A tyrosine on a β-strand gave this site its character: in the starting pose it both stacked beside a histidine of the antibody and shared a hydrogen bond with it. The target was a glutathione S-transferase-like protein from *Gonapodya prolifera*, and the binder was an antibody Fv. Structures and outcomes alike were computed, not measured, so whether any of these designs really binds is unknown.

Target sequence: MAPNLTLYFSVGSCSGASYLALKVAKIPFTAIRADTKTHKIVATGEDYYQINPKGAVPSLFIDGDLLTENAAILPYIADLAPEAKLAPAAGTPLRYKLHEALSEVGVDLHKLGFGALFNPALQGEARDAQVAKLHGYLKRFDTKLSKNKWLLGETLSVADFYAAVCFSWGAFLKISYDDYPNIVRYQKDFDAVPGIAEAKAEWLSGGPKA

Starting binder, heavy chain (HC) then light chain (LC): VH: EVQLQQSGPELVKPGASVKMSCKASGYFFTNFLIHWVKQKPGQGLEWIGYISQYRDIIKYNEKFKGKATLTSDKSSSTAYMELSSLTSEDSAVYYCARFGHLIYWGQGTLVTVSA VL: DIVMTQSPATLSVTPGDRVSLSCRASQSIKTGLHWYRQKSHESPRLLIKYASQLDSGIPSRFSGSGSGSDFTLSINSVEPEDVGVYYCQNVGTDPLTFGSGTKLEIK

In silico complex, binder last:
Amino acid sequence: MAPNLTLYFSVGSCSGASYLALKVAKIPFTAIRADTKTHKIVATGEDYYQINPKGAVPSLFIDGDLLTENAAILPYIADLAPEAKLAPAAGTPLRYKLHEALSEVGVDLHKLGFGALFNPALQGEARDAQVAKLHGYLKRFDTKLSKNKWLLGETLSVADFYAAVCFSWGAFLKISYDDYPNIVRYQKDFDAVPGIAEAKAEWLSGGPKA
Amino acid sequence: EVQLQQSGPELVKPGASVKMSCKASGYFFTNFLIHWVKQKPGQGLEWIGYISQYRDIIKYNEKFKGKATLTSDKSSSTAYMELSSLTSEDSAVYYCARFGHLIYWGQGTLVTVSA
Amino acid sequence: DIVMTQSPATLSVTPGDRVSLSCRASQSIKTGLHWYRQKSHESPRLLIKYASQLDSGIPSRFSGSGSGSDFTLSINSVEPEDVGVYYCQNVGTDPLTFGSGTKLEIK
Repeated sequence: MAPNLTLYFSVGSCSGASYLALKVAKIPFTAIRADTKTHKIVATGEDYYQINPKGAVPSLFIDGDLLTENAAILPYIADLAPEAKLAPAAGTPLRYKLHEALSEVGVDLHKLGFGALFNPALQGEARDAQVAKLHGYLKRFDTKLSKNKWLLGETLSVADFYAAVCFSWGAFLKISYDDYPNIVRYQKDFDAVPGIAEAKAEWLSGGPKA
Repeated sequence: EVQLQQSGPELVKPGASVKMSCKASGYFFTNFLIHWVKQKPGQGLEWIGYISQYRDIIKYNEKFKGKATLTSDKSSSTAYMELSSLTSEDSAVYYCARFGHLIYWGQGTLVTVSA
Repeated sequence: DIVMTQSPATLSVTPGDRVSLSCRASQSIKTGLHWYRQKSHESPRLLIKYASQLDSGIPSRFSGSGSGSDFTLSINSVEPEDVGVYYCQNVGTDPLTFGSGTKLEIK
């Protein structure tokens, strides 16, 4: 029996990886938009801490049970629809390369690279140092992507959903990708994946129309 | 299955204090808040406040500050409410509840304040 | 504090009647409103979430509508087991206030 899924997400955030993965895998779910700046559910005004005491998105409810963190949620989504081939099977060696990739994206690219740049209090020399640090991470990913179409090699996986959302923050933060032609190619390849353009438009407009 | 099991009825004297419990089962206790709600006999529902076990934050309805004290014990998955300086106005059924994505109520604890 | 005003205070009906219960918030709470029914000596039972979403296991004769400050619970054919007190709850703004209730009874 298919589980009853509800995803709490925000526009533009890392929760887009889970949103897009559910859409591409054609898994039915209820999408509920939260605003992480105000910590409110957009449609209802309800305090988001009622939903997730960490105050963060994504939150995935699976038959009423809460699962958080893209690194856990994305493999779960992939395993619900093995026919979509978004992850190596559990127990195979390549599966753990998926977990390594998700961890690298979440820790290095997302938190250590981009994270502090979303804090408007970070300014001046401290901001410049953080931008330099981000460029170091971007170079490492660009080098990987010079050798592989996708993070795991020739096959798309849910790690690419997370990385693609993170890389999209460069334009918002006005970080030049002129030195990263393989990231630019990767972004183009990801946007060409069937279903991504439609799913991304829905996600960025605030979720499905009622 | 999620359950909120509350302690039994209390008969207490004016001026005393009472402490009631709400034991949660069927989920990770720190994943959600526990709310408390008062209902006087034949009357409506009043929100008292909540406790966040994850953040160690307590929020009170201003009306109940100084009357109610919320605590919890993570090791036993139990939330507590203590009512102080009891008067006849405190005679009520007190519910614990989990609000949010899904909503669960305890069965209620009857407090009767009688001389 | 958001004041939740329910009307009527009491509604006396015959089984099969179509009824509407009103709840008004003193300022906008968007769709942050729940409806409960409470039978004698029981905990409140959630009927409607977020103004219009029927809770699991609740009969389809119940429906909810409204947004902003004016909300309605409808029962399209009242049954004897629907007797009880109906409460609306603001969940859109702290403190989480309840309406005073509408008592539904059979004539």

Binder residues below carry the prefix HC or LC and are numbered sequentially along each chain; residues without a prefix belong to the target. The tyrosine was Y8, held by HC H101 together with T6 and F61. Nearby, HC F32 covered F61 and L66, and HC L102 sat against G64. The rest of the heavy chain leaned on Y49, Q50, P53 and K54. The light chain followed the loop from V42 to D47, with LC K30 and LC T31 bonded to its backbone and LC Y50 reaching T44 and E46.

## Round 1: HC I57→E

Introduced into the binder, HC I57→E was predicted to give an improved affinity. The position is in CDR-H2, and neither the isoleucine nor the glutamate made a steady target contact. A backbone hydrogen bond between LC G32 and T44 was even lost, so the contacts don't explain the gain. The parent sequence carried E57 from here on.

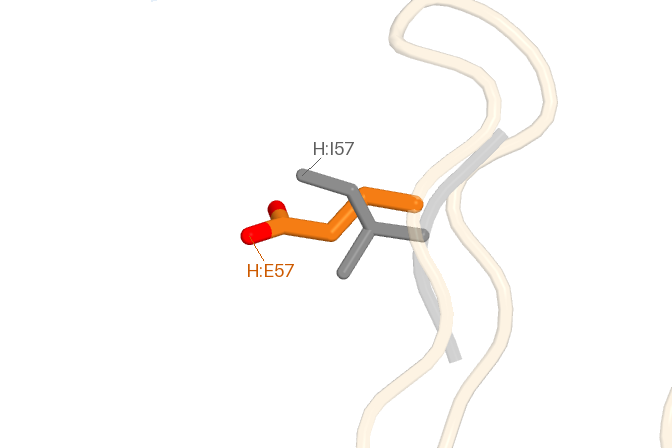
HC I57→E, with the old side chain in gray, the new one in orange and target residues in blue, though none is close enough to be drawn. The close-ups each come from a single predicted structure, whose polar contacts are dashed; the text follows the consensus of the predictions, so the two can differ.

## Round 2: HC H101→F

For the HC H101→F variant, binding was expected to be far weaker than the parent sequence's. In CDR-H3, H101 packed on T6, Y8 and F61 and hydrogen-bonded to Y8. Phenylalanine kept all that packing and added G64, but it can't form the side-chain hydrogen bond. Losing that polar contact probably cost more than the extra packing returned. H101 stayed.

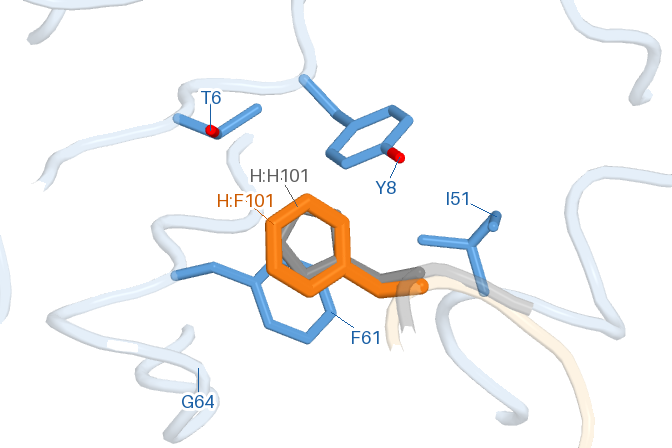
HC H101→F beside T6, Y8, I51, F61 and G64.

## Round 3: HC L102→T

With HC L102→T made, binding to the target was likely to be much poorer. The leucine, next along CDR-H3, packed on G64; with threonine the model gave no pose it could be sure of. Threonine is smaller and more polar, so it probably covered this spot less well. L102 was kept.

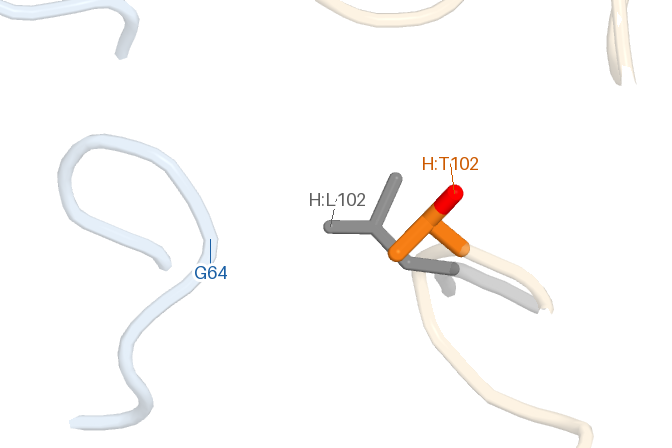
HC L102→T beside G64.

## Round 4: LC Y50→E

When LC Y50→E was applied, contact with the target was predicted to weaken severely. In CDR-L2, Y50 packed on T44 and E46 and hydrogen-bonded to E46. No reliable pose came back for the glutamate. The likely reason is charge, since the mutation pointed one acid at another. The parent sequence didn't change.

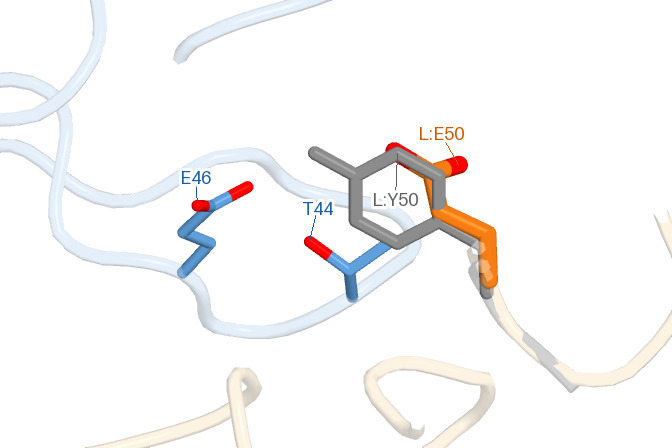
LC Y50→E, laid onto the earlier design's pose, beside T44 and E46.

## Round 5: HC F32→I

Mutant HC F32→I: target binding was predicted to be diminished, though not as drastically as in the previous round. F32, in CDR-H1, packed on F61 and L66, and isoleucine held neither steadily. A smaller side chain without an aromatic ring was probably a poor match for this greasy patch. F32 remained.

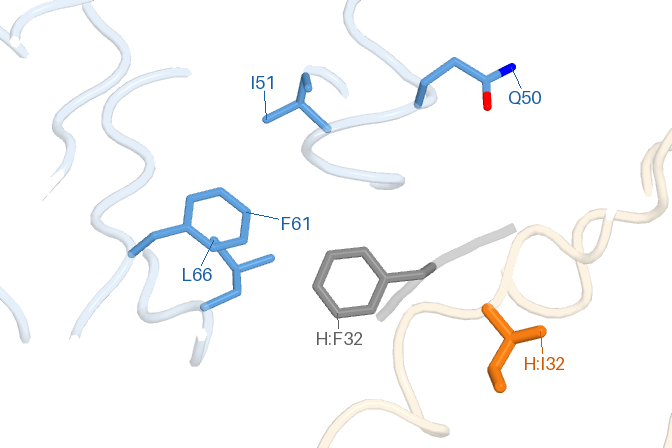
HC F32→I beside Q50, I51, F61 and L66.

## Round 6: HC I58→T/F99→L

Introduced together into the binder, HC I58→T and HC F99→L were predicted to leave affinity about the same. Residue 58, in CDR-H2, had no steady target contact before or after. Residue 99, in CDR-H3, only grazed Q50 in either form. With so little contact at stake, a flat result was unsurprising. Neither mutation was carried forward.

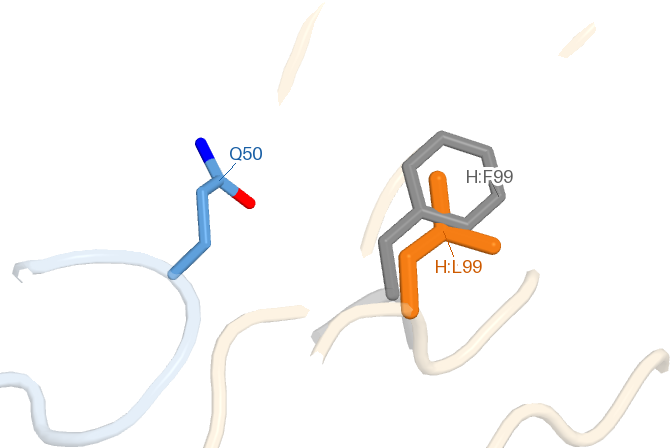
HC F99→L, one of the round's two mutations, beside Q50.

## Round 7: LC Y50→N

For the LC Y50→N variant, binding was expected to be roughly on par with the parent sequence's. Asparagine still packed on T44 but gave up both the packing and the hydrogen bond to E46. Unlike the glutamate tried earlier here, it is uncharged, which may be why it was tolerated. The tyrosine's contacts with E46 therefore looked dispensable in the model. Y50 was retained.

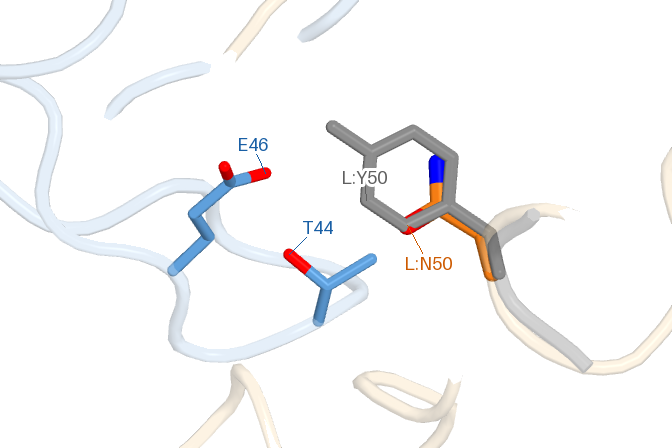
LC Y50→N beside T44 and E46.

## Round 8: HC L33→R

With HC L33→R made, binding to the target was likely to be better. The leucine, in CDR-H1, packed only on Q50. Arginine kept Q50, added Y49 and formed a salt bridge with D47, while HC R55 gained a hydrogen bond to the backbone of P53. The new pairing of opposite charges is the most plausible source of the gain. R33 joined E57 in the parent sequence.

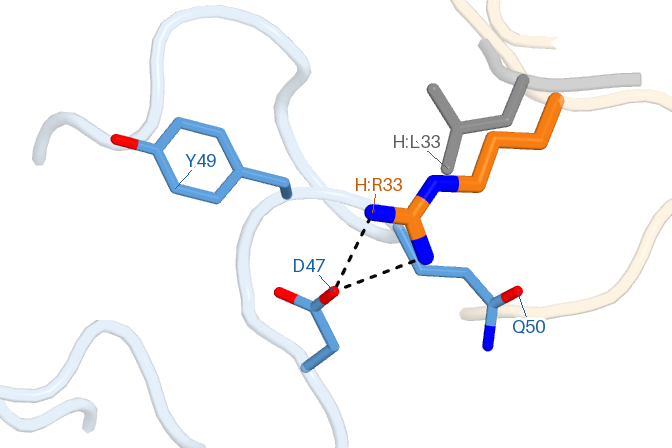
HC L33→R beside D47, Y49 and Q50.

## Round 9: LC I29→D

When LC I29→D was applied, contact with the target was predicted to weaken severely. I29, in CDR-L1, only brushed T44, so little direct contact was there to lose, yet the aspartate left no dependable pose. A charged group was probably a bad substitute for a greasy one here. I29 stayed.

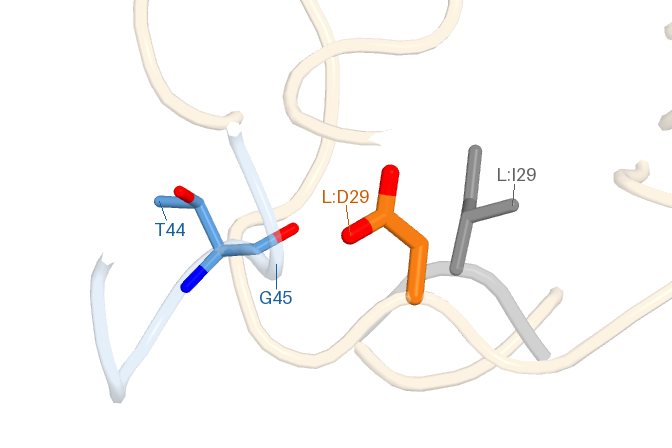
LC I29→D, laid onto the earlier design's pose, beside T44 and G45.

## Round 10: HC R33→Y/Y54→L

Mutant HC R33→Y/Y54→L: target binding was predicted to be greatly diminished. Y33 still packed on Y49 and Q50 and hydrogen-bonded to D47, but the salt bridge was gone. L54, in CDR-H2, kept P53 and lost K54. Contacts from HC F32 to F61, HC R55 to the P53 backbone and LC K30 to T44 also disappeared, while HC N31 gained packing on P53. Loss of the positive charge facing D47 probably contributed, but the two mutations can't be separated. Both were dropped.

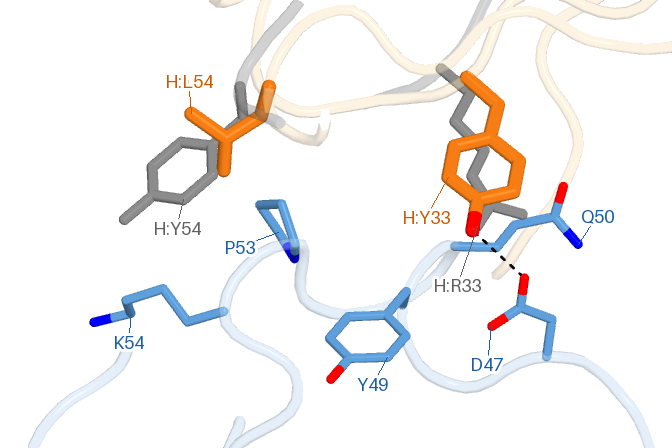
HC R33→Y and HC Y54→L beside D47, Y49, Q50, P53 and K54.

## Round 11: HC N31→D/LC G92→S

Introduced together into the binder, HC N31→D and LC G92→S were predicted to give an improved affinity. Residue 31, in CDR-H1, just touched P53 and L66 both before and after. In CDR-L3, G92 had only light contact with T44, G45 and E46, whereas S92 packed on G45 and hydrogen-bonded to the T44 backbone. That new polar contact may account for the gain, though the pair was never split. Both mutations entered the parent sequence.

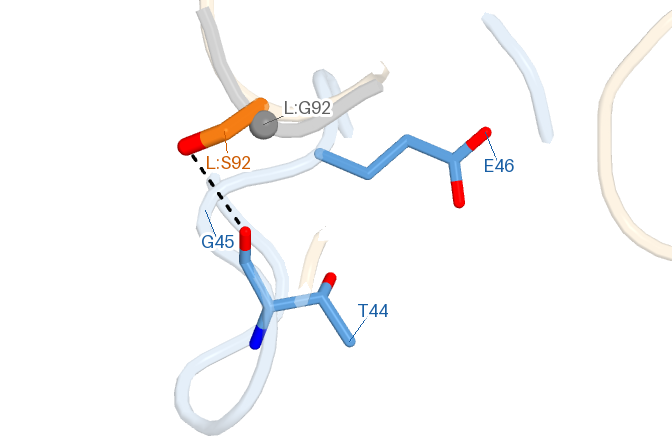
LC G92→S, one of the round's two mutations, beside T44, G45 and E46.

## Round 12: LC I29→V

For the LC I29→V variant, binding was expected to be about on par with the parent sequence's. Valine brushed T44 just as isoleucine had. It is slightly smaller but equally greasy, which probably explains why it passed where aspartate had not. I29 was kept.

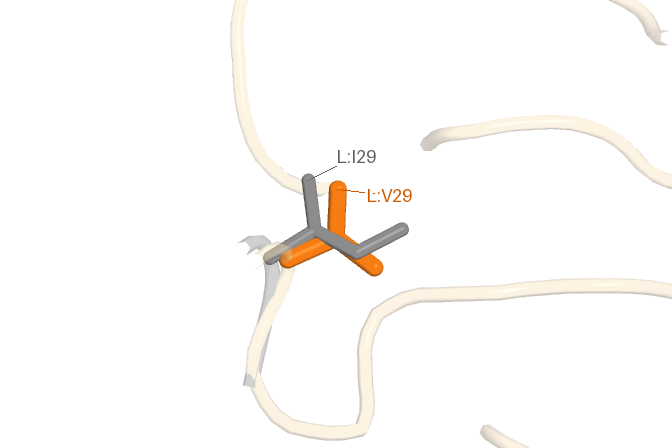
LC I29→V, with no target residue close enough to be drawn.

## Round 13: HC R98→M/LC S92→D

With HC R98→M and LC S92→D made together, binding to the target was likely to be much poorer. R98, in CDR-H3, had only light contact with G64, while S92 held the T44 backbone and G45. Neither replacement was placed with confidence. An added negative charge near E46 may have hurt, but the loss of R98 could equally be to blame. The parent sequence stood.

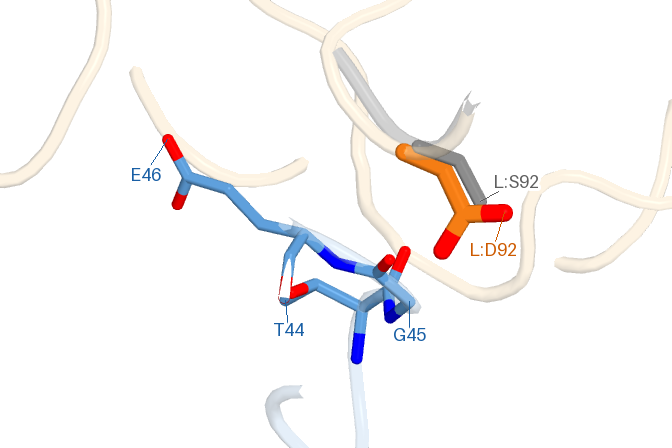
LC S92→D, one of the round's two mutations, laid onto the earlier design's pose beside T44, G45 and E46.

## Round 14: HC F99→L

When HC F99→L was applied on its own, contact with the target was predicted to persist about unchanged. Leucine grazed Q50 as phenylalanine had. The backbone hydrogen bond between LC G32 and T44 returned, without a visible benefit. Position 99 probably touches too little of the target to matter much. F99 stayed.

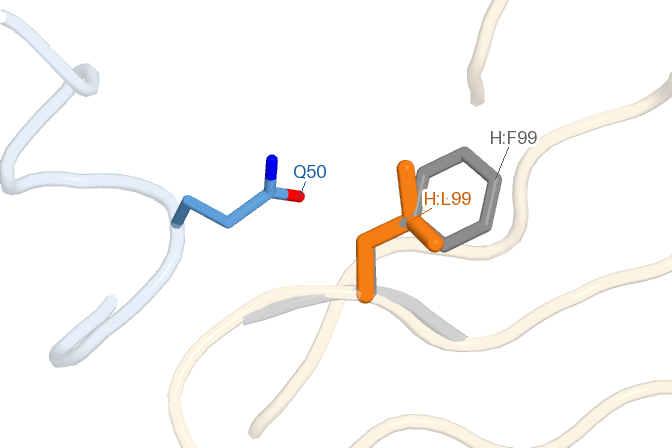
HC F99→L beside Q50.

## Round 15: HC Y54→W/R98→N

Mutant HC Y54→W/R98→N: target binding was predicted to be greatly diminished. W54 packed on P53 and K54, just as the tyrosine had. N98 lost the light touch on G64, and HC F32 no longer reached F61. Losing the arginine's charge and length may have mattered, but the paired mutations leave that open. Neither was kept.

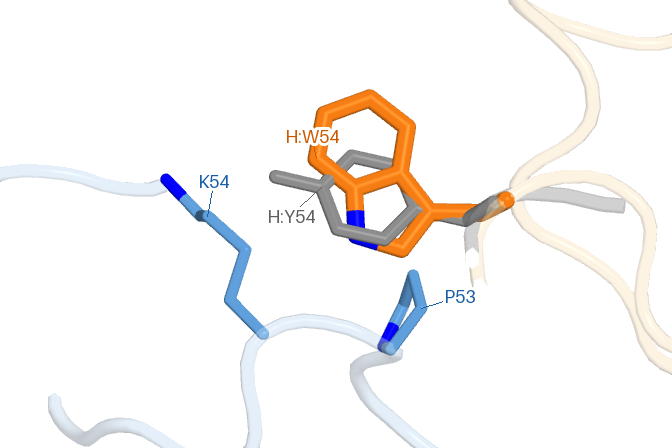
HC Y54→W, one of the round's two mutations, beside P53 and K54.

## Round 16: LC K30→Q/G32→A

Introduced together into the binder, LC K30→Q and LC G32→A were predicted to give a compromised affinity. Q30 kept its hydrogen bond to the V42 backbone and its packing on T44, but not on A43. A32 gained a backbone hydrogen bond with T44. Meanwhile LC T31 lost its backbone bond with A43, and the S92 side chain let go of the T44 backbone. These rearrangements, rather than either mutation alone, are the likeliest reason. K30 and G32 were retained.

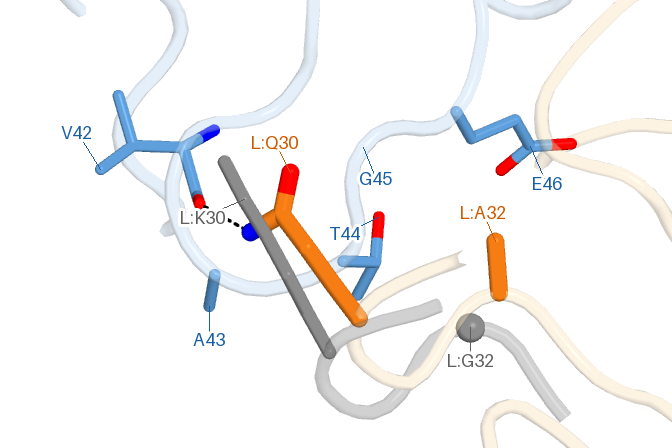
LC K30→Q and LC G32→A beside V42, A43, T44, G45 and E46.

## Round 17: HC R33→L

For the HC R33→L variant, binding was expected to be weaker than the parent sequence's. This restored the original leucine, which packed on Q50 and P53 but lost Y49 and the salt bridge with D47. HC R55 also lost its hydrogen bond to the P53 backbone. An uncharged side chain can't replace the arginine's attraction to D47, which probably explains the drop. R33 stayed.

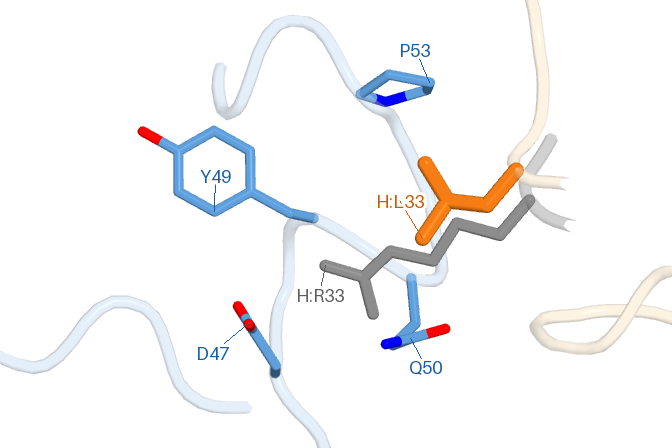
HC R33→L beside D47, Y49, Q50 and P53.

## The final design

The best design overall was the parent sequence left by round 11, carrying HC N31→D, L33→R and I57→E with LC G92→S. It was predicted to bind far better than the start.

Final binder: VH: EVQLQQSGPELVKPGASVKMSCKASGYFFTDFRIHWVKQKPGQGLEWIGYISQYRDEIKYNEKFKGKATLTSDKSSSTAYMELSSLTSEDSAVYYCARFGHLIYWGQGTLVTVSA VL: DIVMTQSPATLSVTPGDRVSLSCRASQSIKTGLHWYRQKSHESPRLLIKYASQLDSGIPSRFSGSGSGSDFTLSINSVEPEDVGVYYCQNVSTDPLTFGSGTKLEIK

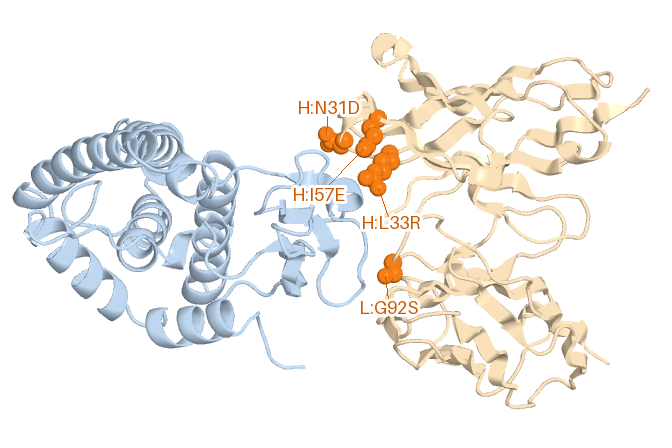
The whole final complex, with the target in pale blue, the binder in pale orange and the side chains that differ from the start as orange spheres.

## What this target wants from a binder

The predictions favor a heavy chain that meets the Y8 and F61 region with both polarity and grease. HC 101 should pack and hydrogen-bond to Y8, as histidine does; packing alone fell short. HC 32 wants an aromatic over F61 and L66, and HC 102 favored leucine over threonine against G64.

HC 33 wants a positive charge for D47. Arginine beat leucine in both directions, while tyrosine failed only in company with another mutation. The tyrosine at HC 54 and the arginine at HC 98 are best left alone, though every change to them was tested in a pair.

Along the V42 to D47 loop, the light chain does best with modest, uncharged or positive groups. LC 50 accepted tyrosine or asparagine but not glutamate, and LC 29 accepted isoleucine or valine but not aspartate. Serine at LC 92 looks helpful and aspartate harmful, both with the doubt of paired tests. LC K30 and G32 are safer kept together.

Above all, avoid placing acids on the light chain near E46. HC 99 has room to vary, and the benefit of glutamate at HC 57 remains unexplained by contacts.